User: What surface does this minibinder cover on tubulin-specific chaperone A from Apatococcus?

Target: MSDITRQLKIKTGSVKRLCKELIMYRKEQLQHEKKLQQMKLAGAEPHQLKHQENVVAEATAVVPDTRERLETASLELEGLITAAKEGPELSAARDSLQQAATALEPEQ

Starting binder: SQREAFRESIQQELYQEAKSLIEKIAKEGKGTPEQIKQYKEMLPKARRDEDYDALMLILLAALS

Predicted complex (target, then binder):
Amino acid sequence: MSDITRQLKIKTGSVKRLCKELIMYRKEQLQHEKKLQQMKLAGAEPHQLKHQENVVAEATAVVPDTRERLETASLELEGLITAAKEGPELSAARDSLQQAATALEPEQ
Amino acid sequence: SQREAFRESIQQELYQEAKSLIEKIAKEGKGTPEQIKQYKEMLPKARRDEDYDALMLILLAALS
Repeated sequence: MSDITRQLKIKTGSVKRLCKELIMYRKEQLQHEKKLQQMKLAGAEPHQLKHQENVVAEATAVVPDTRERLETASLELEGLITAAKEGPELSAARDSLQQAATALEPEQ
Repeated sequence: SQREAFRESIQQELYQEAKSLIEKIAKEGKGTPEQIKQYKEMLPKARRDEDYDALMLILLAALS
């Protein structure tokens, strides 16, 4: 296995893992936001609302960090592709970059 | 939290993959005792840093 092929395999794995992380963290963020709205409608006490607002803030902050890491890994993988030969590792790398592009799109 | 559990499962999978490669290198005689010791010392560092890329590159090259 060539050095470029090894780097393709490793970075493809990183991109795929970061895609899964981004999707999971956005889902968790939305769940906490929905809980906060439900608590407001139910007339929850100010201390309970403050705590849930902090939970939402923590879940919100992790999303841009994960997005930035995915963007960085994707750029590194794009660079490797330009030096790579055709093969299953290159095909997997291209598939992972398409997956990343989808994960990075805003949801409507 | 689901986020913490998911993150831990990712780290455990990467740790076991790297550990398995080190064991394979040793079993196949593809590393000196000093190299195997070095790889084993890199495992906990990679887990602490949550970054296995350099270790994996080294291990895959050793198996080639």

Expert: It covers a helical surface, mainly from target R6 to E28. Binder helix 3 lies against target R6, Q7 and I10, while binder helix 1 meets target R17, K20, E21, M24, Y25 and E28. All structures and binding effects here are computed, with nothing measured.

User: Taking the starting design as the running best, what do the binder mutations F6M/L14Q do?

Expert: Both are in helix 1, where F6 rests on target K20, E21 and M24, and L14 on target R17. Predicted affinity decreases sharply, and the variant has no reliable placement. Losing a rigid ring and making a nonpolar contact polar could each contribute.

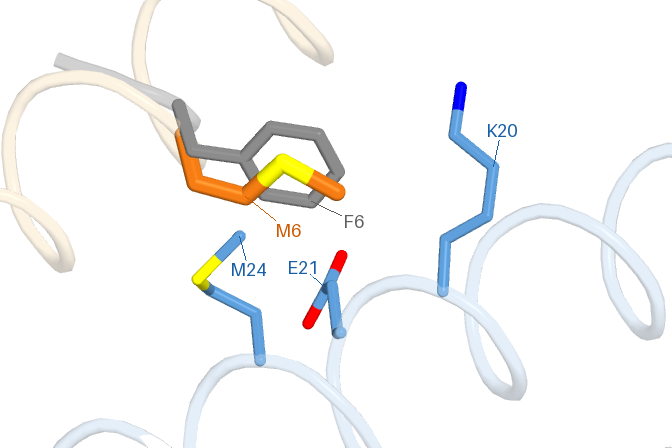
F6M beside target K20, E21 and M24, with the old side chain gray, the new one orange and target residues blue. These views use one predicted model apiece and draw its polar contacts as dashes; only those that persist from model to model count as bonds in the text.

User: What about L14N/D53Q?

Expert: Binder L14 lies against target R17. Binder D53, in helix 3, touches target I10, forms a salt bridge with target K11 and hydrogen-bonds to target S14. The pair is predicted to weaken binding greatly, leaving the pose uncertain. Neutral glutamine cannot form a salt bridge, and asparagine offers less nonpolar surface than leucine, so either may matter.

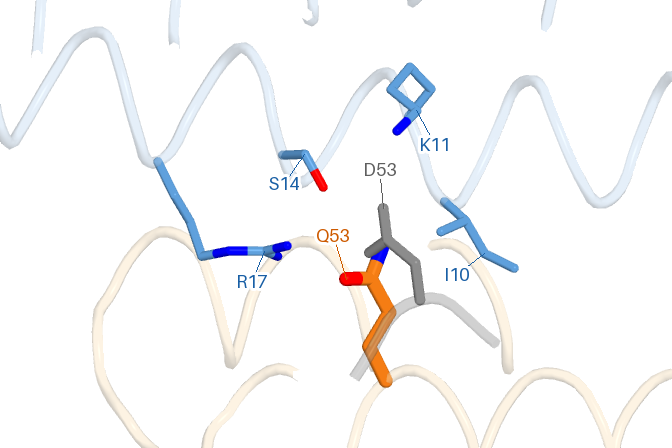
D53Q, with the variant laid onto the earlier pose, near target I10, K11, S14 and R17.

User: And F6I/A61L?

Expert: Binder F6 covers target K20, E21 and M24, and binder A61, in helix 3, sits against target R6. There is a large decrease in predicted affinity, with no dependable pose. Isoleucine may fit the ring's space poorly, or leucine may crowd the arginine.

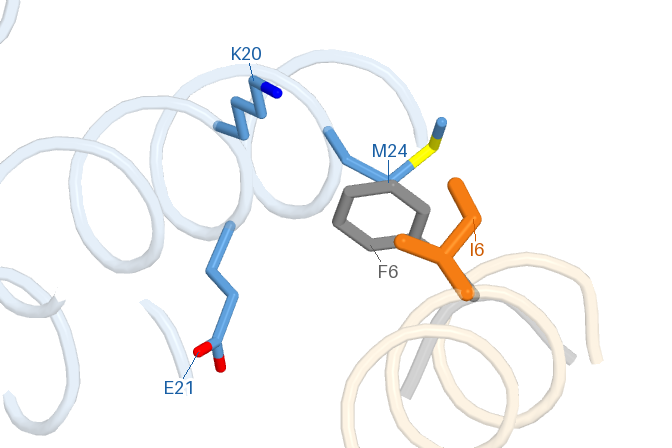
F6I, with the variant laid onto the earlier pose, near target K20, E21 and M24.

User: How does L14M/P44E fare?

Expert: Binder L14 contacts target R17, while binder P44, in helix 2, has no lasting target contact. Predicted affinity decreases steeply, and the model cannot place the binder with confidence. Methionine is more flexible than leucine, but replacing proline could also alter the binder's shape.

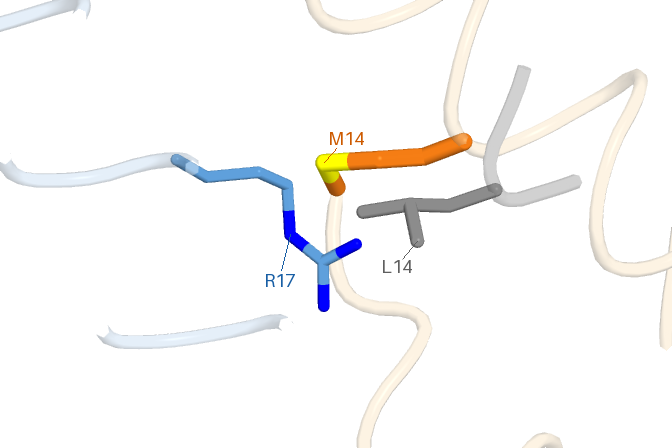
L14M beside target R17.

User: What happens with I58T/L63A?

Expert: Both binder residues are in helix 3, and neither steadily touches the target. The variant is predicted to strengthen binding greatly and becomes the running best, so both mutations carry forward.

The new side chains also stay off the target. Elsewhere, binder R7 now lies against target E21 and is no longer near the like charge of target R69. Binder D49 gains a salt bridge to target R17, though it also nears the negative target E21, and binder D53 loses its bridge to target K11. The effect seems indirect, perhaps through how the helices settle together.

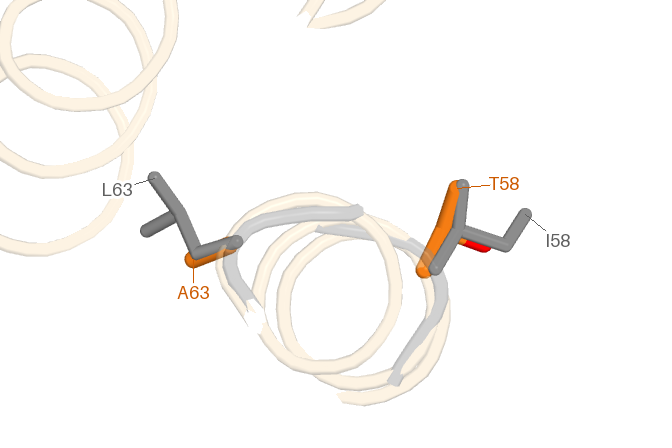
I58T and L63A, with no target residue close enough to be drawn.

User: What does S9E/K24D do to that design?

Expert: Binder S9 and K24, both in helix 1, make no regular target contact. Predicted affinity is essentially unchanged, and the running best stays. Binder E9 grazes target K20, and binder D24 grazes target R6. The pose shifts, adding a salt bridge from binder E13 to target K20 but losing those from binder R3 to target E58 and binder D49 to target R17. Gains and losses may cancel.

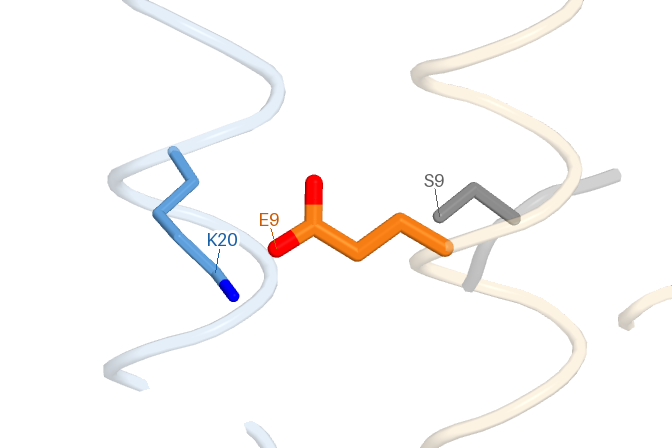
S9E beside target K20.

User: What about F6Y/E50D?

Expert: Binder F6 sits on target K20, E21 and M24, while binder E50, in helix 3, has no consistent target partner. This is predicted to weaken binding severely, and no clear pose emerges. The added hydroxyl may be hard to accommodate, or aspartate may favor the helix less than glutamate.

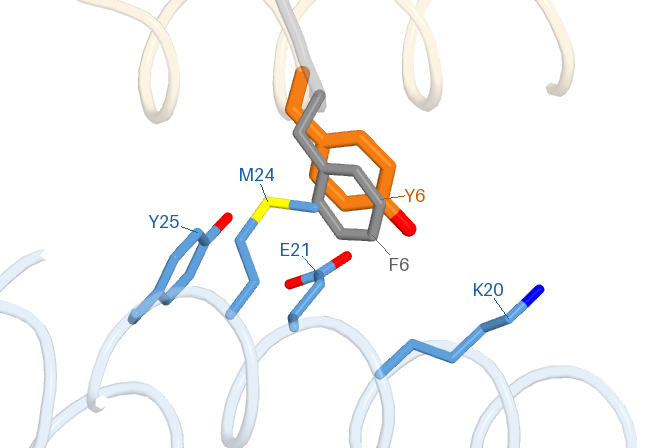
F6Y beside target K20, E21, M24 and Y25.

User: And F6L/L14V?

Expert: These replace binder contacts with target K20, E21 and M24 at position 6, and with target R17 at position 14. Predicted affinity decreases greatly, with the placement unresolved. Both side chains shrink, which may remove too much packing from helix 1 at once.

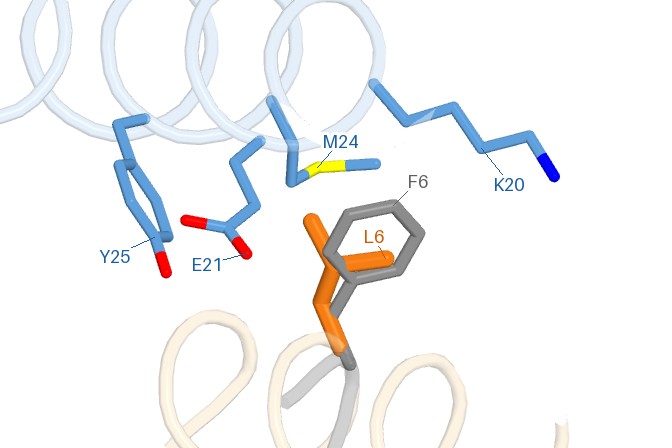
F6L beside target K20, E21, M24 and Y25.

User: How about R3W/I10L?

Expert: In helix 1, binder R3 lies on target Y25 and V62 and forms salt bridges with target E28 and E58. Binder I10 touches target E21. A large decrease in predicted affinity follows, without a trustworthy pose. Tryptophan cannot pair with those acids, a plausible cause, though leucine's different branching may also count.

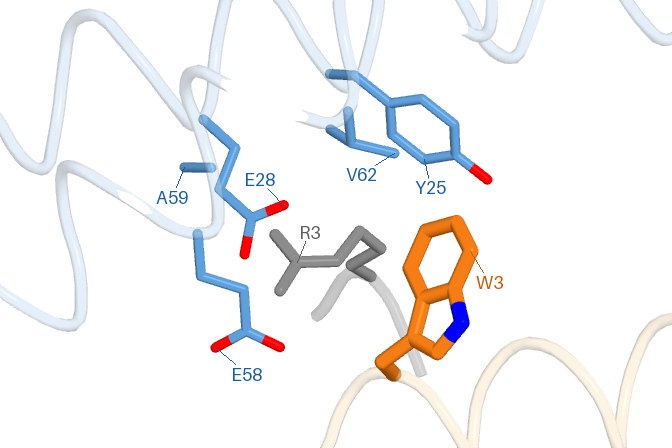
R3W, with the variant laid onto the earlier pose, near target Y25, E28, E58, A59 and V62.

User: What comes of L14W/L60D?

Expert: Binder L14 meets target R17, and binder L60, in helix 3, rests against target R6 and I10. The mutations are predicted to weaken binding. Binder W14 only brushes target R17, and binder D60 has no stable target contact. The pose moves, taking binder F6 from target K20 and E21 toward target Y25. A short, charged aspartate probably replaces leucine's packing poorly, though tryptophan's bulk could also drive the shift.

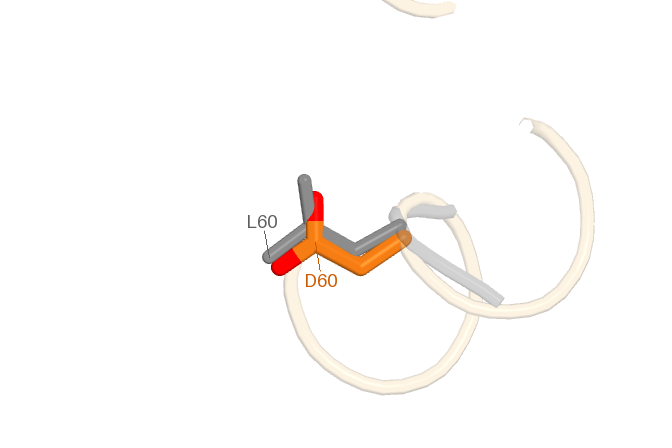
L60D, with the old binder laid onto the new pose and no target residue close enough to be drawn.

User: And I10M/D53G?

Expert: Binder I10 contacts target E21. Binder D53 touches target I10 and, in the running best, forms a salt bridge with target R17. Predicted affinity decreases heavily, and the pose is in doubt. Glycine removes the charge and may loosen helix 3, but this pair alone cannot separate that from the methionine.

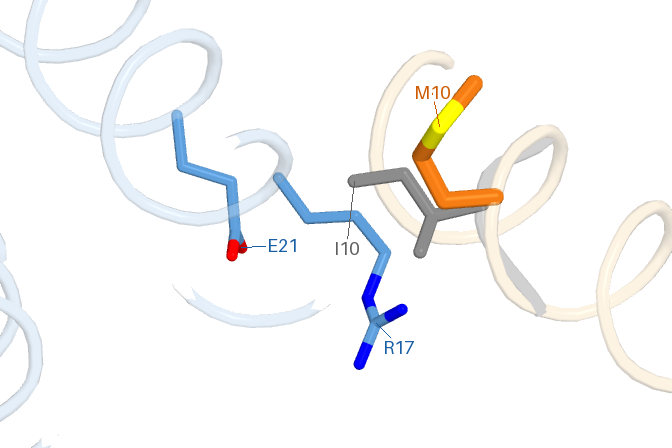
I10M, with the variant laid onto the earlier pose, near target R17 and E21.

User: What about I10M/M56L?

Expert: Binder I10 lies on target E21, while binder M56, in helix 3, only skims target I10. Predicted affinity holds about level, so neither mutation is kept. Binder M10 reaches target R17 as well as E21, and binder L56 sits properly against target I10. Methionine is tolerated in this pairing, which points toward D53G as the likelier problem in the previous variant.

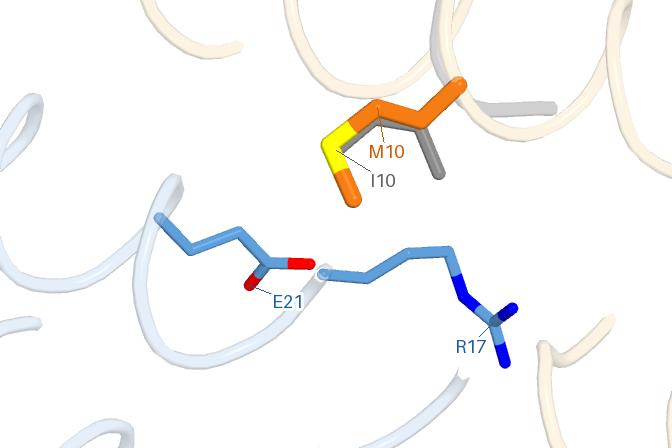
I10M beside target R17 and E21.

User: How does R3N/L14N do?

Expert: Binder R3 contacts target Y25 and V62 and pairs with target E28 and E58, while binder L14 touches target R17. The variant is predicted to weaken binding by a wide margin. Binder N3 hydrogen-bonds to target H32 instead, and binder N14 still meets target R17. In the shifted pose, binder F6 leaves target K20 and E21. Losing arginine's reach and charge may let helix 1 slide.

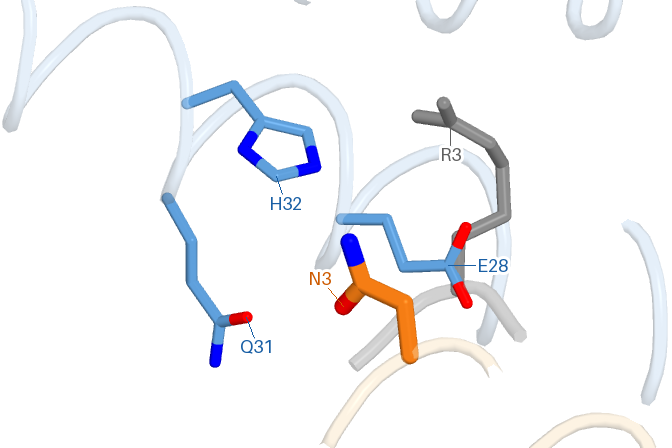
R3N, with the old binder laid onto the new pose, near target E28, Q31 and H32.

User: What about F6I/L59A?

Expert: Binder F6 lies over target K20, E21 and M24, and binder L59, in helix 3, makes no sustained target contact. Predicted affinity decreases markedly, with no settled pose. Both variants containing F6I fare this way, suggesting that branching next to the backbone fits poorly here, though alanine could also disturb the binder's own packing.

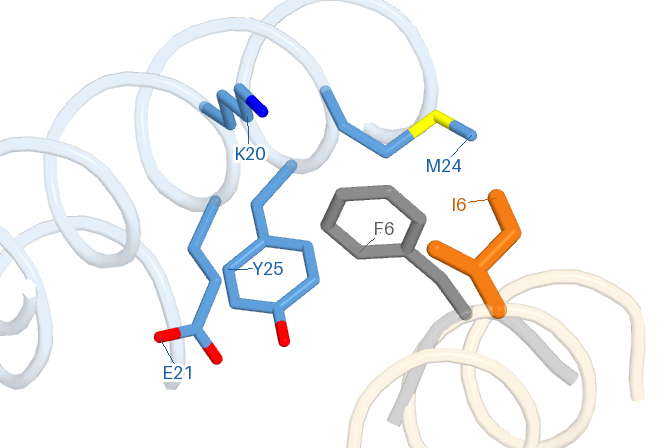
F6I beside target K20, E21, M24 and Y25.

User: And F6L/E50L?

Expert: Binder F6 contacts target K20, E21 and M24, whereas binder E50 has no steady partner on the target. The pair is predicted to weaken binding drastically, and the binder's position is unclear. A smaller side chain at 6 and a lost charge at 50 are both candidates, and the contacts do not decide between them.

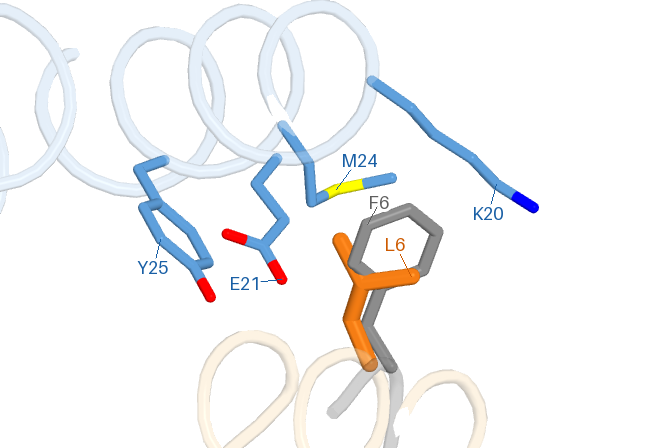
F6L beside target K20, E21, M24 and Y25.

User: What does Q2L/L60F do?

Expert: Binder Q2, in helix 1, lightly touches target E28 and Q31, and binder L60 rests on target R6 and I10. Predicted affinity decreases sharply, leaving no credible pose. Phenylalanine may be too bulky for that spot, or leucine may suit the polar neighbors of position 2 poorly.

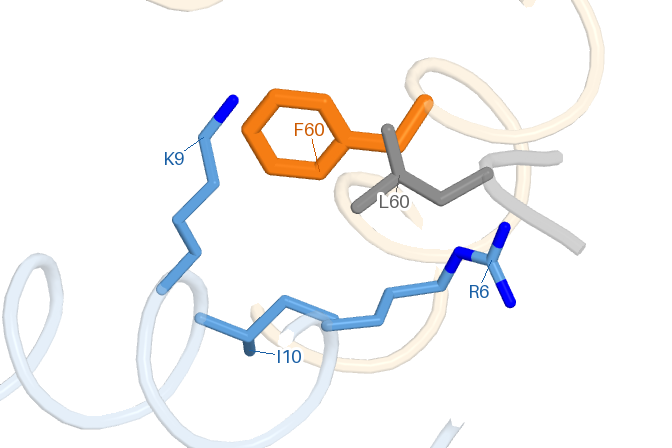
L60F beside target R6, K9 and I10.

User: How about F6L/M56L?

Expert: Binder F6 sits against target K20, E21 and M24, and binder M56 just reaches target I10. Predicted affinity increases, and this becomes the running best, carrying both mutations forward.

Binder L6 keeps the ring's partners, and binder L56 settles onto target I10. Binder R3 gains a backbone hydrogen bond to target E28, and binder I10 adds contact with target R17. The leucines may seat both helices better together. Neither earns the credit alone, since F6L appears in much poorer variants and M56L in a neutral one.

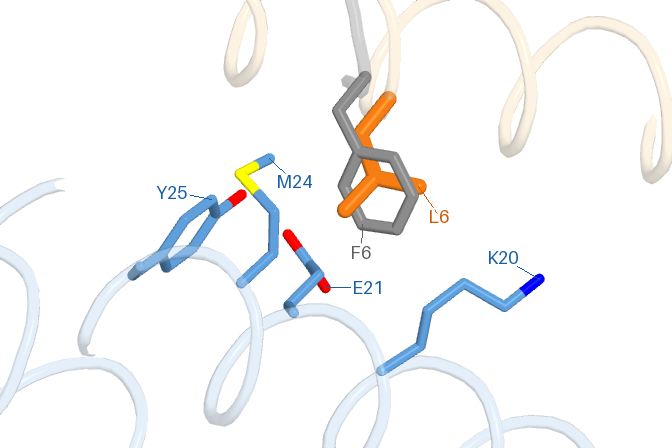
F6L beside target K20, E21, M24 and Y25.

User: What happens with R3D/A61I?

Expert: Binder R3 now lies on target Y25 and makes a backbone hydrogen bond with target E28, while binder A61 touches target R6. This is predicted to weaken binding greatly, with no reliable pose. Aspartate may be repelled by target E28, and isoleucine may crowd target R6.

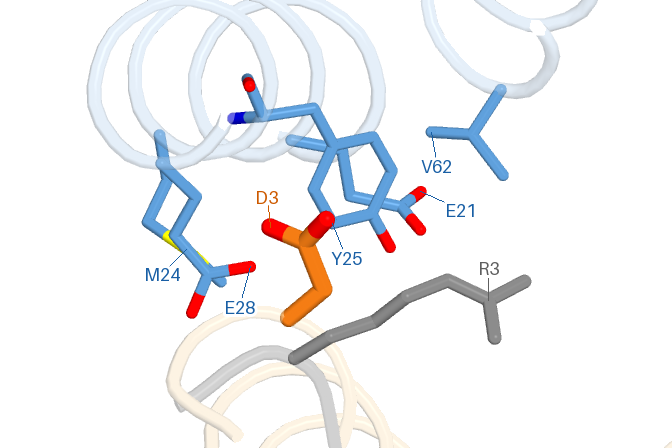
R3D, with the variant laid onto the earlier pose, near target E21, M24, Y25, E28 and V62.

User: And R7Q/L57V?

Expert: Binder R7, in helix 1, lies against target E21 and forms a salt bridge with it. Binder L57, in helix 3, spans target R6, Q7 and I10. The decrease in predicted affinity is large, and the pose is uncertain. Glutamine gives up the charge and valine shortens the reach, so both helices may lose their hold.

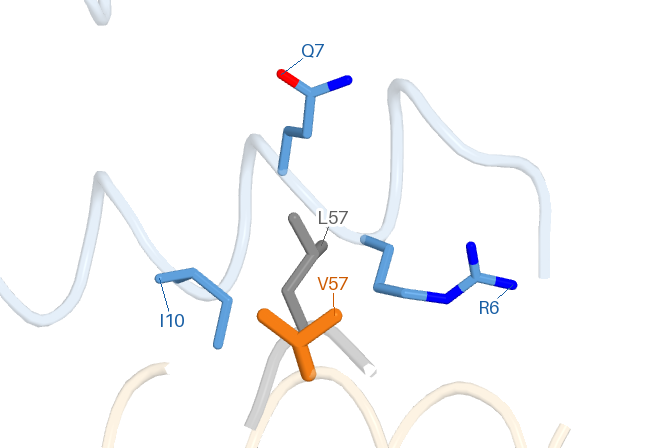
L57V beside target R6, Q7 and I10.

User: Which design is best overall?

Expert: The one with F6L/M56L/I58T/L63A, whose predicted affinity is far above the start's and whose modelled interface is confident.

Final binder: SQREALRESIQQELYQEAKSLIEKIAKEGKGTPEQIKQYKEMLPKARRDEDYDALLLTLLAAAS

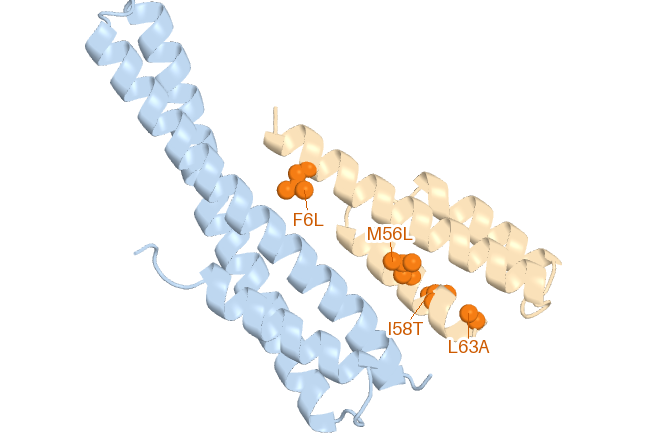
The whole final complex, with the target pale blue, the binder pale orange and side chains that differ from the start as orange spheres.

User: So what does this target want from a binder?

Expert: The predictions favor nonpolar packing flanked by complementary charges. On binder helix 3, that means leucines at 56, 57 and 60 around target I10, a small alanine at 61 against target R6, and aspartates at 49 and 53 for target R17. On binder helix 1, they favor arginine at 3 by target Y25 and E28, and arginine at 7 for target E21. Binder position 6 covers target K20, E21 and M24 with phenylalanine or, alongside binder L56, leucine. Isoleucine or methionine at binder 10 and leucine at binder 14 meet the nonpolar stem of target R17. Away from the interface, binder T58 and A63 are favored together.

The predictions disfavor variants that remove the binder's charges at 3, 7 or 53, replace its L14, put isoleucine at 6, add bulk at 60 or 61, or put an acid at 60. Because every mutation comes paired with another, these single-position preferences remain inferences.